Target, an acyl carrier protein from Streptomycetaceae: MSQQTDLQSASLQESAVLVEVRAQTAKELGIDLDGVADDSVFKQLPGADSVRLLRIVAQIERVYEVEFEDEDIFDIQTPRQLAGLVLAQAGAEG

Starting binder, a nanobody (VHH) numbered sequentially along its chain: QVQLQESGGGLVQAGGSLRLSCAASGSGSTIREMGWYRQAPGKQREFVAISLDRRTLYAGSVKGRFTISRDNAKNTVYLQMNSLEPEDTAVYYCNVYLNDIDYWGQGTQVTVSA

Here is the predicted structure of the unmutated complex.
């Protein structure tokens, strides 16, 4: 059984999702990827506002083919939290 | 090359309603994100509402009074504004976000008298 591969894949999936979230954030805000850490607070980043946050979330939803509840989006503050939502939905497979 | 044409602005008394429309042309494809911003005299342009895919987002000051809707076949977005207040007085701008570019209309004036 591929449980070790699953653990390595899960770790890679989290890091891959984090990289994607940070990349989409940097692109939307027009800043360098180095300026977006896993635990950066989105609303404290240069240029951030609620619309740009929604755009980032929407792009992540499209990339991973998931749909988050509005309440969950309201509560996220960091790339790590958004990646956690992705992993929860992708892990459920539906 | 998205072109936007707004309509529906005007003068209304407090408590009244207006419906704004904005038609987008020139995109060649389905527009996933359309919305409304506004700019009052002496202030910066501020977010009012957007429709992105199946999701809507409203500024807190208009939530419950304004409703955004769209007709995807016509690439047209609407803003139904109810219970208008003098503080809603502004130039309202249609916005389309496509291919990482924000496109803006010319704006339509909404004036709410006391």
């Amino acid at each position: 059984m591929s449980q070790q591969t699953d653990l390595q894949s899960a770790s890679l999936q989290e890091s891959a999702v984090l990289v994607e979230v940070r990349a989409q954030t940097a692109k939307e805000l027009g800043i360098d990827l180095d300026g977006v850490a896993d635990d950066s607070v989105f609303k404290q980043l240069p240029g951030a506002d609620s619309v740009r946050l929604l755009r980032i979330v929407a792009q992540i939803e499209r990339v991973y083919e998931v749909e988050f509840e509005d309440e969950d989006i309201f509560d996220i503050q960091t790339p790590r939290q958004l990646a956690g939502l992705v992993l929860a939905q992708a892990g459920a497979e539906g | 090359q998205v072109q936007l044409q707004e309509s529906g602005g005007g003068l209304v008394q407090a408590g009244g309603s207006l419906r704004l429309s904005c038609a987008a042309s020139g995109s060649g494809s389905t527009i996933r994100e359309m919305g409304w911003y506004r700019q009052a005299p002496g202030k910066q342009r501020e977010f009012v509402a957007i429709s992105l895919d199946r999701r809507t987002l409203y500024a807190g000051s208009v939530k419950g009074r304004f409703t955004i809707s769209r007709d995807n076949a016509k690439n047209t977005v609407y803003l139904q504004m109810n219970s208008l207040e003098p503080e809603d007085t502004a130039v309202y701008y249609c916005n389309v976000y496509l291919n990482d570019i924000d496109y803006w209309g010319q704006g339509t004036q909404v004036t709410v008298s006391a």

The site is mostly helical. On the target, V51, L54, A58 and I73 offer nonpolar surface, R55 and R62 are basic, E28, E61 and D70 are acidic, and E67 and F68 lie in a loop. All structures and binding effects here are computed, and however plausible, none has been measured. Each variant is compared with the baseline, the best design up to that point.

## Variant 1: D102→Y

D102→Y, in the binder's CDR3, has a neutral predicted effect. The aspartate forms a salt bridge with target R55, while tyrosine hydrogen-bonds to that arginine and lies against it, apparently an even trade. D102 stays.

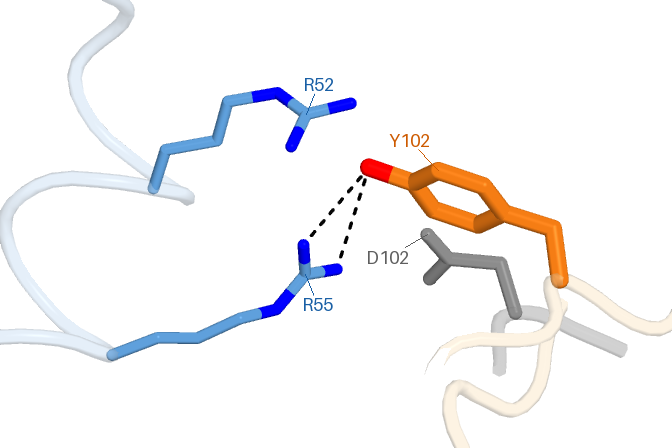
Binder D102→Y near target R52 and R55, with the old side chain gray, the new one orange and target residues blue. Only one of the repeated predictions is pictured each time, with dashes for its possible hydrogen bonds; a bond that most other predictions lack is treated as absent in the text.

## Variant 2: E33→D

With E33→D in CDR1, the binder is less likely to bind, by the model. E33 rests against target R55 and pairs with its charge. Aspartate may be too short to do the same, but the variant cannot be placed reliably enough to tell. E33 is kept.

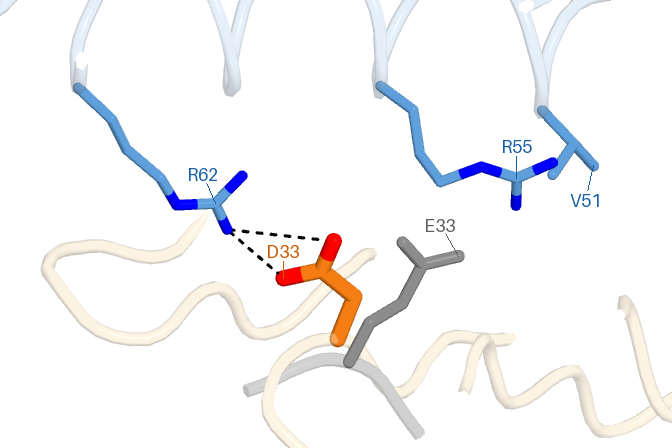
Binder E33→D with target V51, R55 and R62.

## Variant 3: D53→Q

The predicted effect of D53→Q, in CDR2, is strongly negative. D53 only grazes target R62, and the glutamine variant has no trustworthy docked structure. So slight a contact does not explain the loss. The edit is dropped.

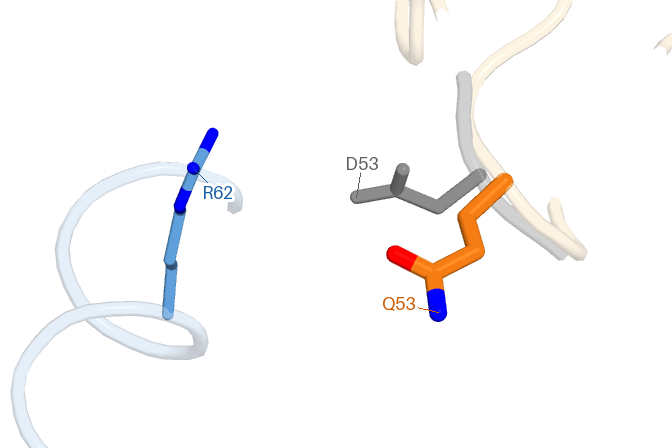
Binder D53→Q beside target R62.

## Variant 4: Y97→D

Y97→D in CDR3 leaves predicted binding about the same. Tyrosine hydrogen-bonds to target E28 and leans on target R55. Aspartate gives up the hydrogen bond but stays against the arginine and adds a salt bridge to it. The baseline is unchanged.

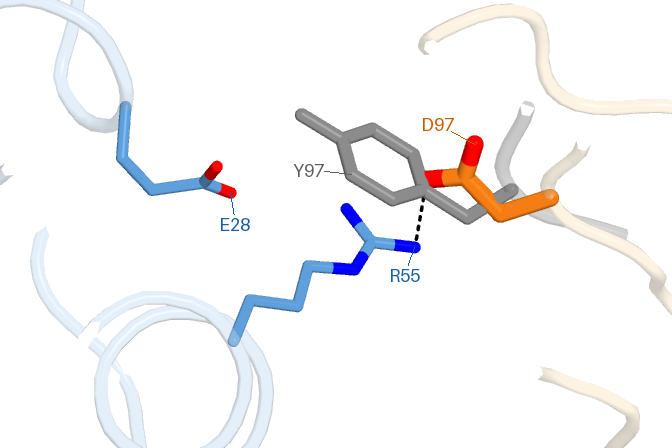
Binder Y97→D with target E28 and R55.

## Variant 5: L57→F

By the model, L57→F in CDR2 makes binding neither more nor less likely. Leucine covers target S50 and L54, whereas the ring contacts target L54 and F74. Either hydrophobic side chain seems to serve, and L57 remains.

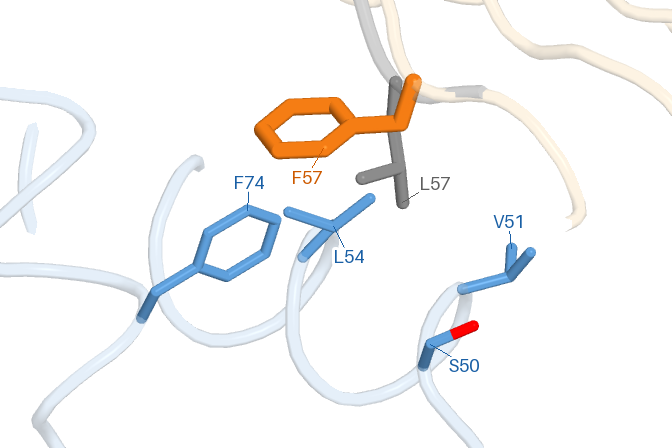
Binder L57→F with target S50, V51, L54 and F74.

## Variant 6: I50→M

For I50→M in CDR2, the predicted effect is negligible. Isoleucine just brushes target V51 and L54, and the longer, flexible methionine settles against both. The added contact brings no evident benefit, so I50 stays.

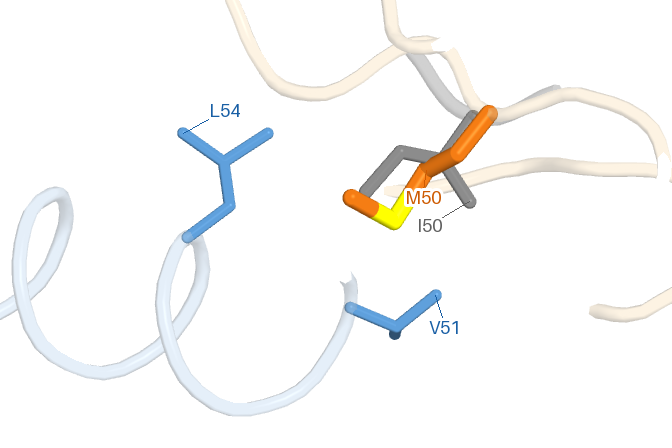
Binder I50→M with target V51 and L54.

## Variant 7: D102→M

D102→M makes the binder more likely to bind, by the model. The salt bridge to target R55 gives way to a glancing contact, and binder D100 loses its salt bridge to target K27. These losses do not explain the gain, nor does removing the charge alone, since tyrosine does that too. This variant becomes the baseline.

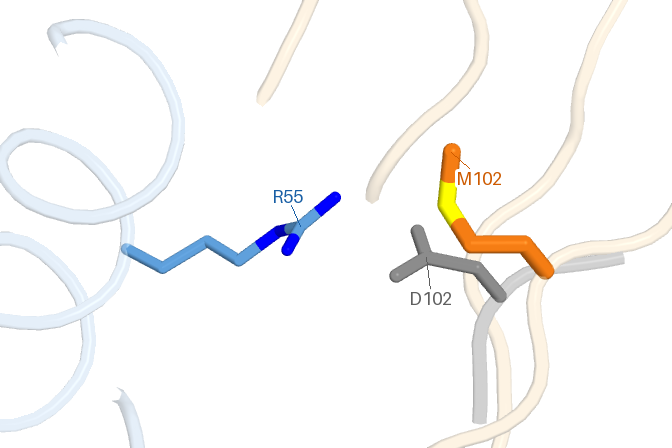
Binder D102→M beside target R55.

## Variant 8: I50→F

I50→F has a large negative predicted effect. In the current baseline, isoleucine sits against target V51. Phenylalanine also reaches target L54, and the bridge from binder D100 to target K27 returns, but binder L52 loses contact with target R55. A rigid ring may crowd this spot where methionine can bend to fit. I50 is retained.

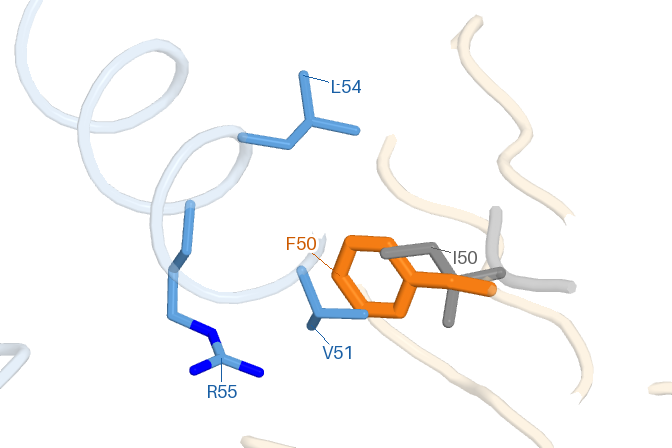
Binder I50→F with target V51, L54 and R55.

## Variant 9: R55→L

The binder's R55→L edit, in CDR2, is neutral in the model. This arginine forms salt bridges with target E61 and D70, hydrogen-bonds to the target F68 backbone and touches target I73. Leucine replaces all that with nonpolar contact on target L54 and A58, suggesting that the positive charge is dispensable. The baseline stands.

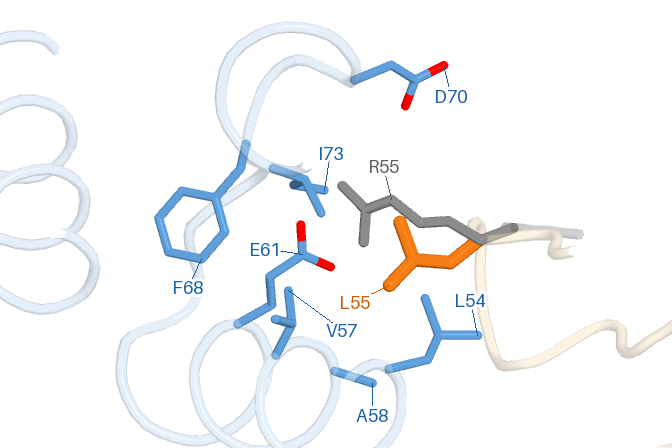
Binder R55→L with target L54, V57, A58, E61, F68, D70 and I73.

## Variant 10: R55→H

The predicted effect of binder R55→H is positive. In place of arginine's salt bridges, histidine hydrogen-bonds to target E61 and D70 while fitting against both, and against target L54 and I73. Neither binder position 55 nor its neighbor R54 now bonds to the target F68 backbone. The compact polar ring probably suits a spot that is partly acidic and partly nonpolar. H55 is carried forward.

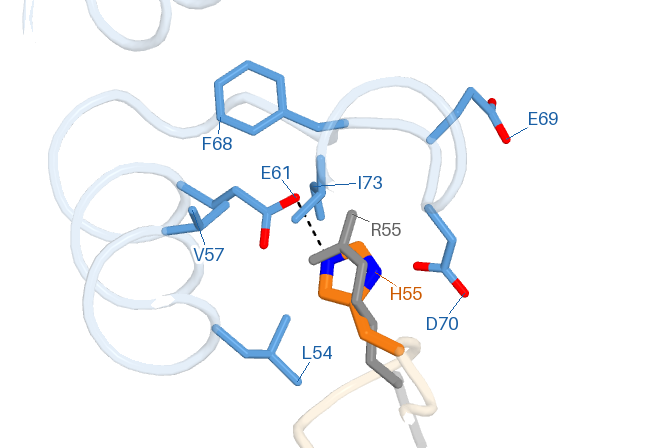
Binder R55→H with target L54, V57, E61, F68, E69, D70 and I73.

## Variant 11: L52→F

With L52→F in CDR2, binding is much less likely, by the model. Both side chains lie on target L54, R55 and A58, but binder R32 loses its contact with target R62. The ring may be too bulky, though the contacts alone say little. L52 stays.

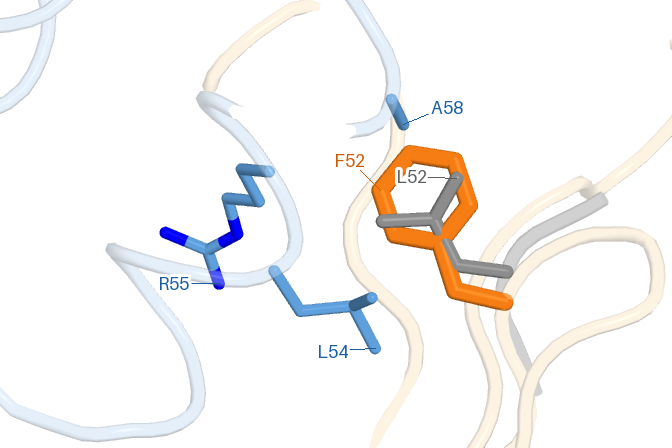
Binder L52→F with target L54, R55 and A58.

## Variant 12: R54→H

Binder R54→H, in CDR2, has a positive predicted effect. Arginine lies along target E67 and forms a salt bridge with it. Histidine stays against E67 and hydrogen-bonds to target E61 and the F68 backbone, while binder H55 loses touch with target I73. These short-range bonds plausibly anchor the loop better than the flexible arginine does. The edit joins the baseline.

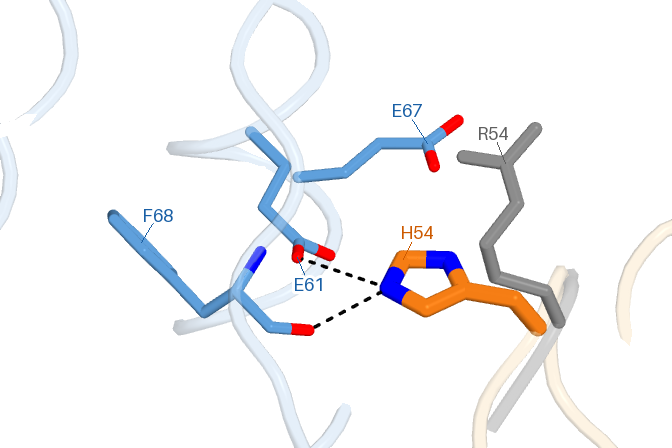
Binder R54→H with target E61, E67 and F68.

## Variant 13: H55→R

H55→R makes the binder far less likely to bind, by the model. Arginine regains its salt bridges to target E61 and D70, contacts target E67 and bonds to the target F68 backbone, but the binder shifts position. Binder H54 loses its own bond to that backbone, binder T56 its backbone hydrogen bond to target D70, and binder L52 its contact with target R55. The long side chain appears to displace its neighbors, and H55 is kept.

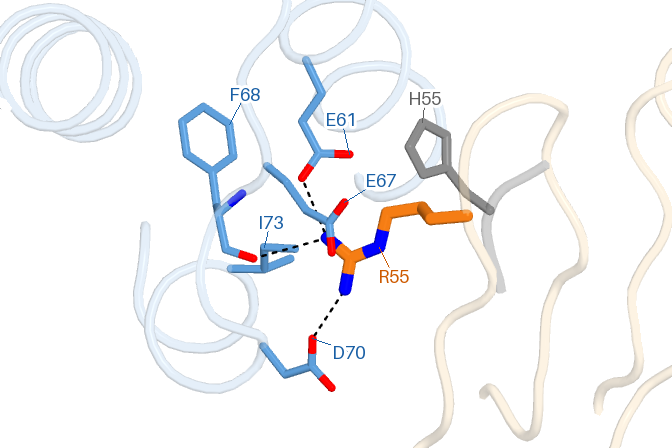
Binder H55→R, with the old binder laid onto the new pose, near target E61, E67, F68, D70 and I73.

## Variant 14: L52→R

For L52→R, the predicted effect is negative. Arginine still touches target R55 and A58, but leaves target L54 and brings its positive charge close to that of target R55. Repulsion and lost hydrophobic contact probably outweigh a new contact between binder I50 and target V51. The edit is not adopted.

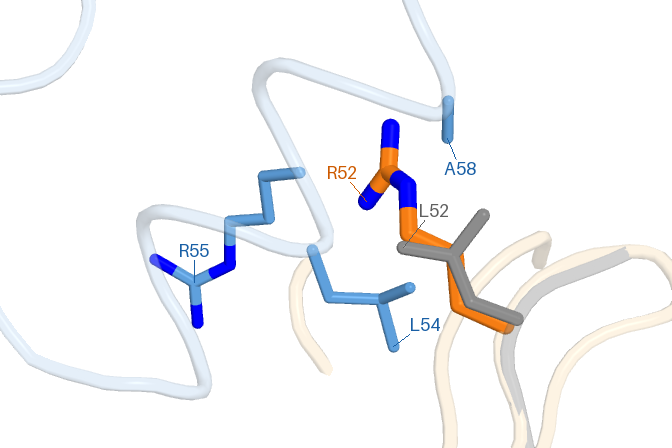
Binder L52→R with target L54, R55 and A58.

## Variant 15: Y97→L

Y97→L makes no appreciable difference to predicted binding. In this baseline, tyrosine simply rests on target R55, and leucine does likewise. Together with the aspartate result, this suggests a tolerant position. Y97 remains.

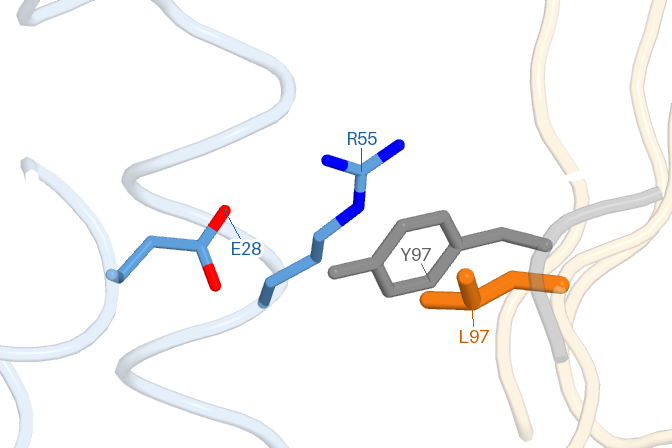
Binder Y97→L with target E28 and R55.

## Variant 16: L52→S

The model rates the L52→S variant much less likely to bind. Serine keeps contact with target L54 but no longer reaches target R55 or A58, although binder H55 regains target I73. A small polar side chain probably leaves this patch underfilled. The baseline keeps L52.

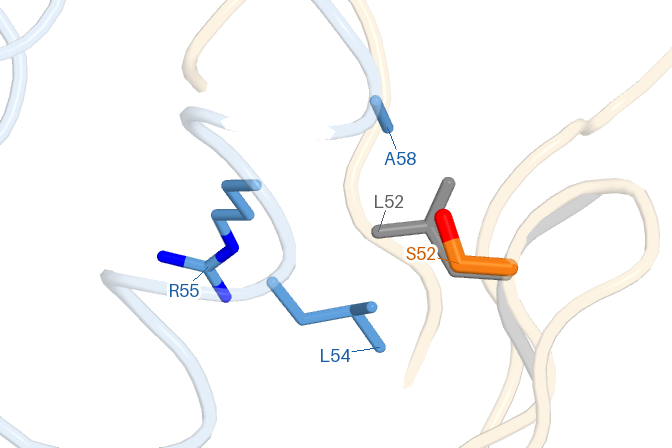
Binder L52→S with target L54, R55 and A58.

## Variant 17: H55→L

H55→L carries a negative predicted effect. Leucine fits against target L54, A58 and E61 but cannot make histidine's hydrogen bonds to target E61 and D70. Binder H54 moves against target E61 and loses its bond to the target F68 backbone, and the bond from binder T56 to target D70 also goes. Nonpolar contact alone seems unable to hold this network together, so H55 stays.

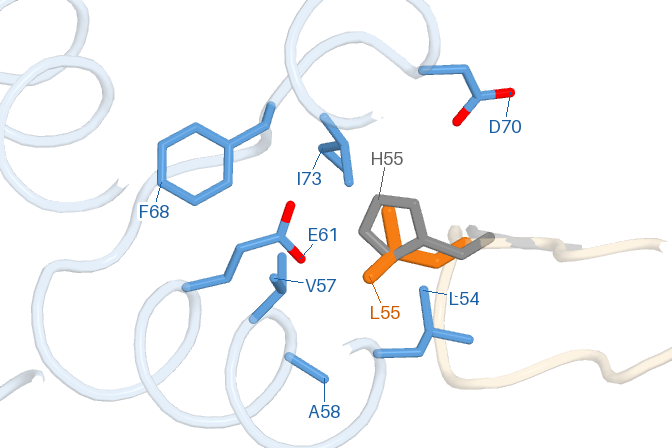
Binder H55→L with target L54, V57, A58, E61, F68, D70 and I73.

## Variant 18: L52→F

L52→F, now on the baseline containing H54, again has a strongly negative predicted effect. The ring meets the same target residues as leucine, L54, R55 and A58. The contacts do not account for the loss, though a poor fit in shape would be consistent with both attempts. L52 is retained.

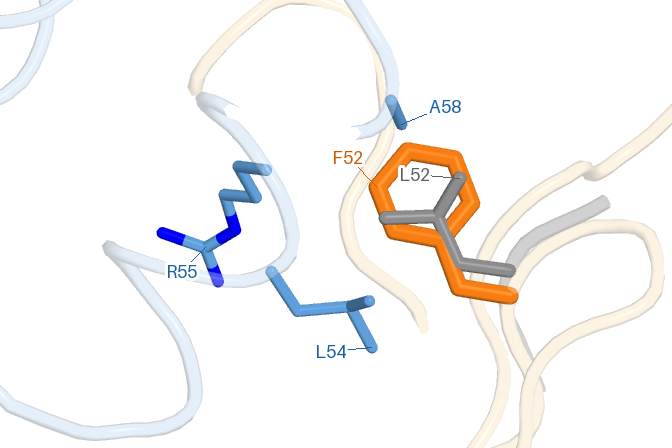
Binder L52→F with target L54, R55 and A58.

## The resulting design

The best design overall is variant 12, which combines binder edits D102→M, R55→H and R54→H. By the model, it is far more likely to bind than the starting nanobody, and its interface is predicted with confidence.

Final sequence: QVQLQESGGGLVQAGGSLRLSCAASGSGSTIREMGWYRQAPGKQREFVAISLDHHTLYAGSVKGRFTISRDNAKNTVYLQMNSLEPEDTAVYYCNVYLNDIMYWGQGTQVTVSA

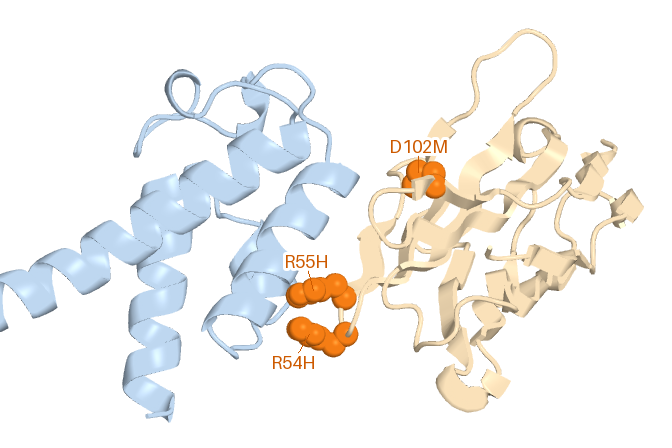
The whole final complex, with the target pale blue, the binder pale orange and side chains that differ from the start as orange spheres.

## What this target wants

The predictions favor an interface built on CDR2. Binder position 52 does best with leucine, a medium-sized aliphatic side chain spanning target L54, R55 and A58. Binder F47 and L57 extend this nonpolar contact over target V51 and its surroundings. At the acidic edge, histidines at binder positions 54 and 55 are preferred to arginines. Between them they hydrogen-bond to target E61, D70 and the F68 backbone, while the binder T56 backbone also engages D70.

Target R55 is well served by a salt bridge from binder E33. A second from position 102 appears unnecessary, and methionine fares best there for reasons the contacts leave open. Binder positions 57 and 97 tolerate the alternatives tried.

The predictions argue against phenylalanine at binder position 50 or 52, serine or arginine at 52, shortening E33 to aspartate, and replacing D53 with glutamine. They also caution against chasing salt bridges, since compact side chains that fit closely and preserve their neighbors' hydrogen bonds do better at this target's acidic edge.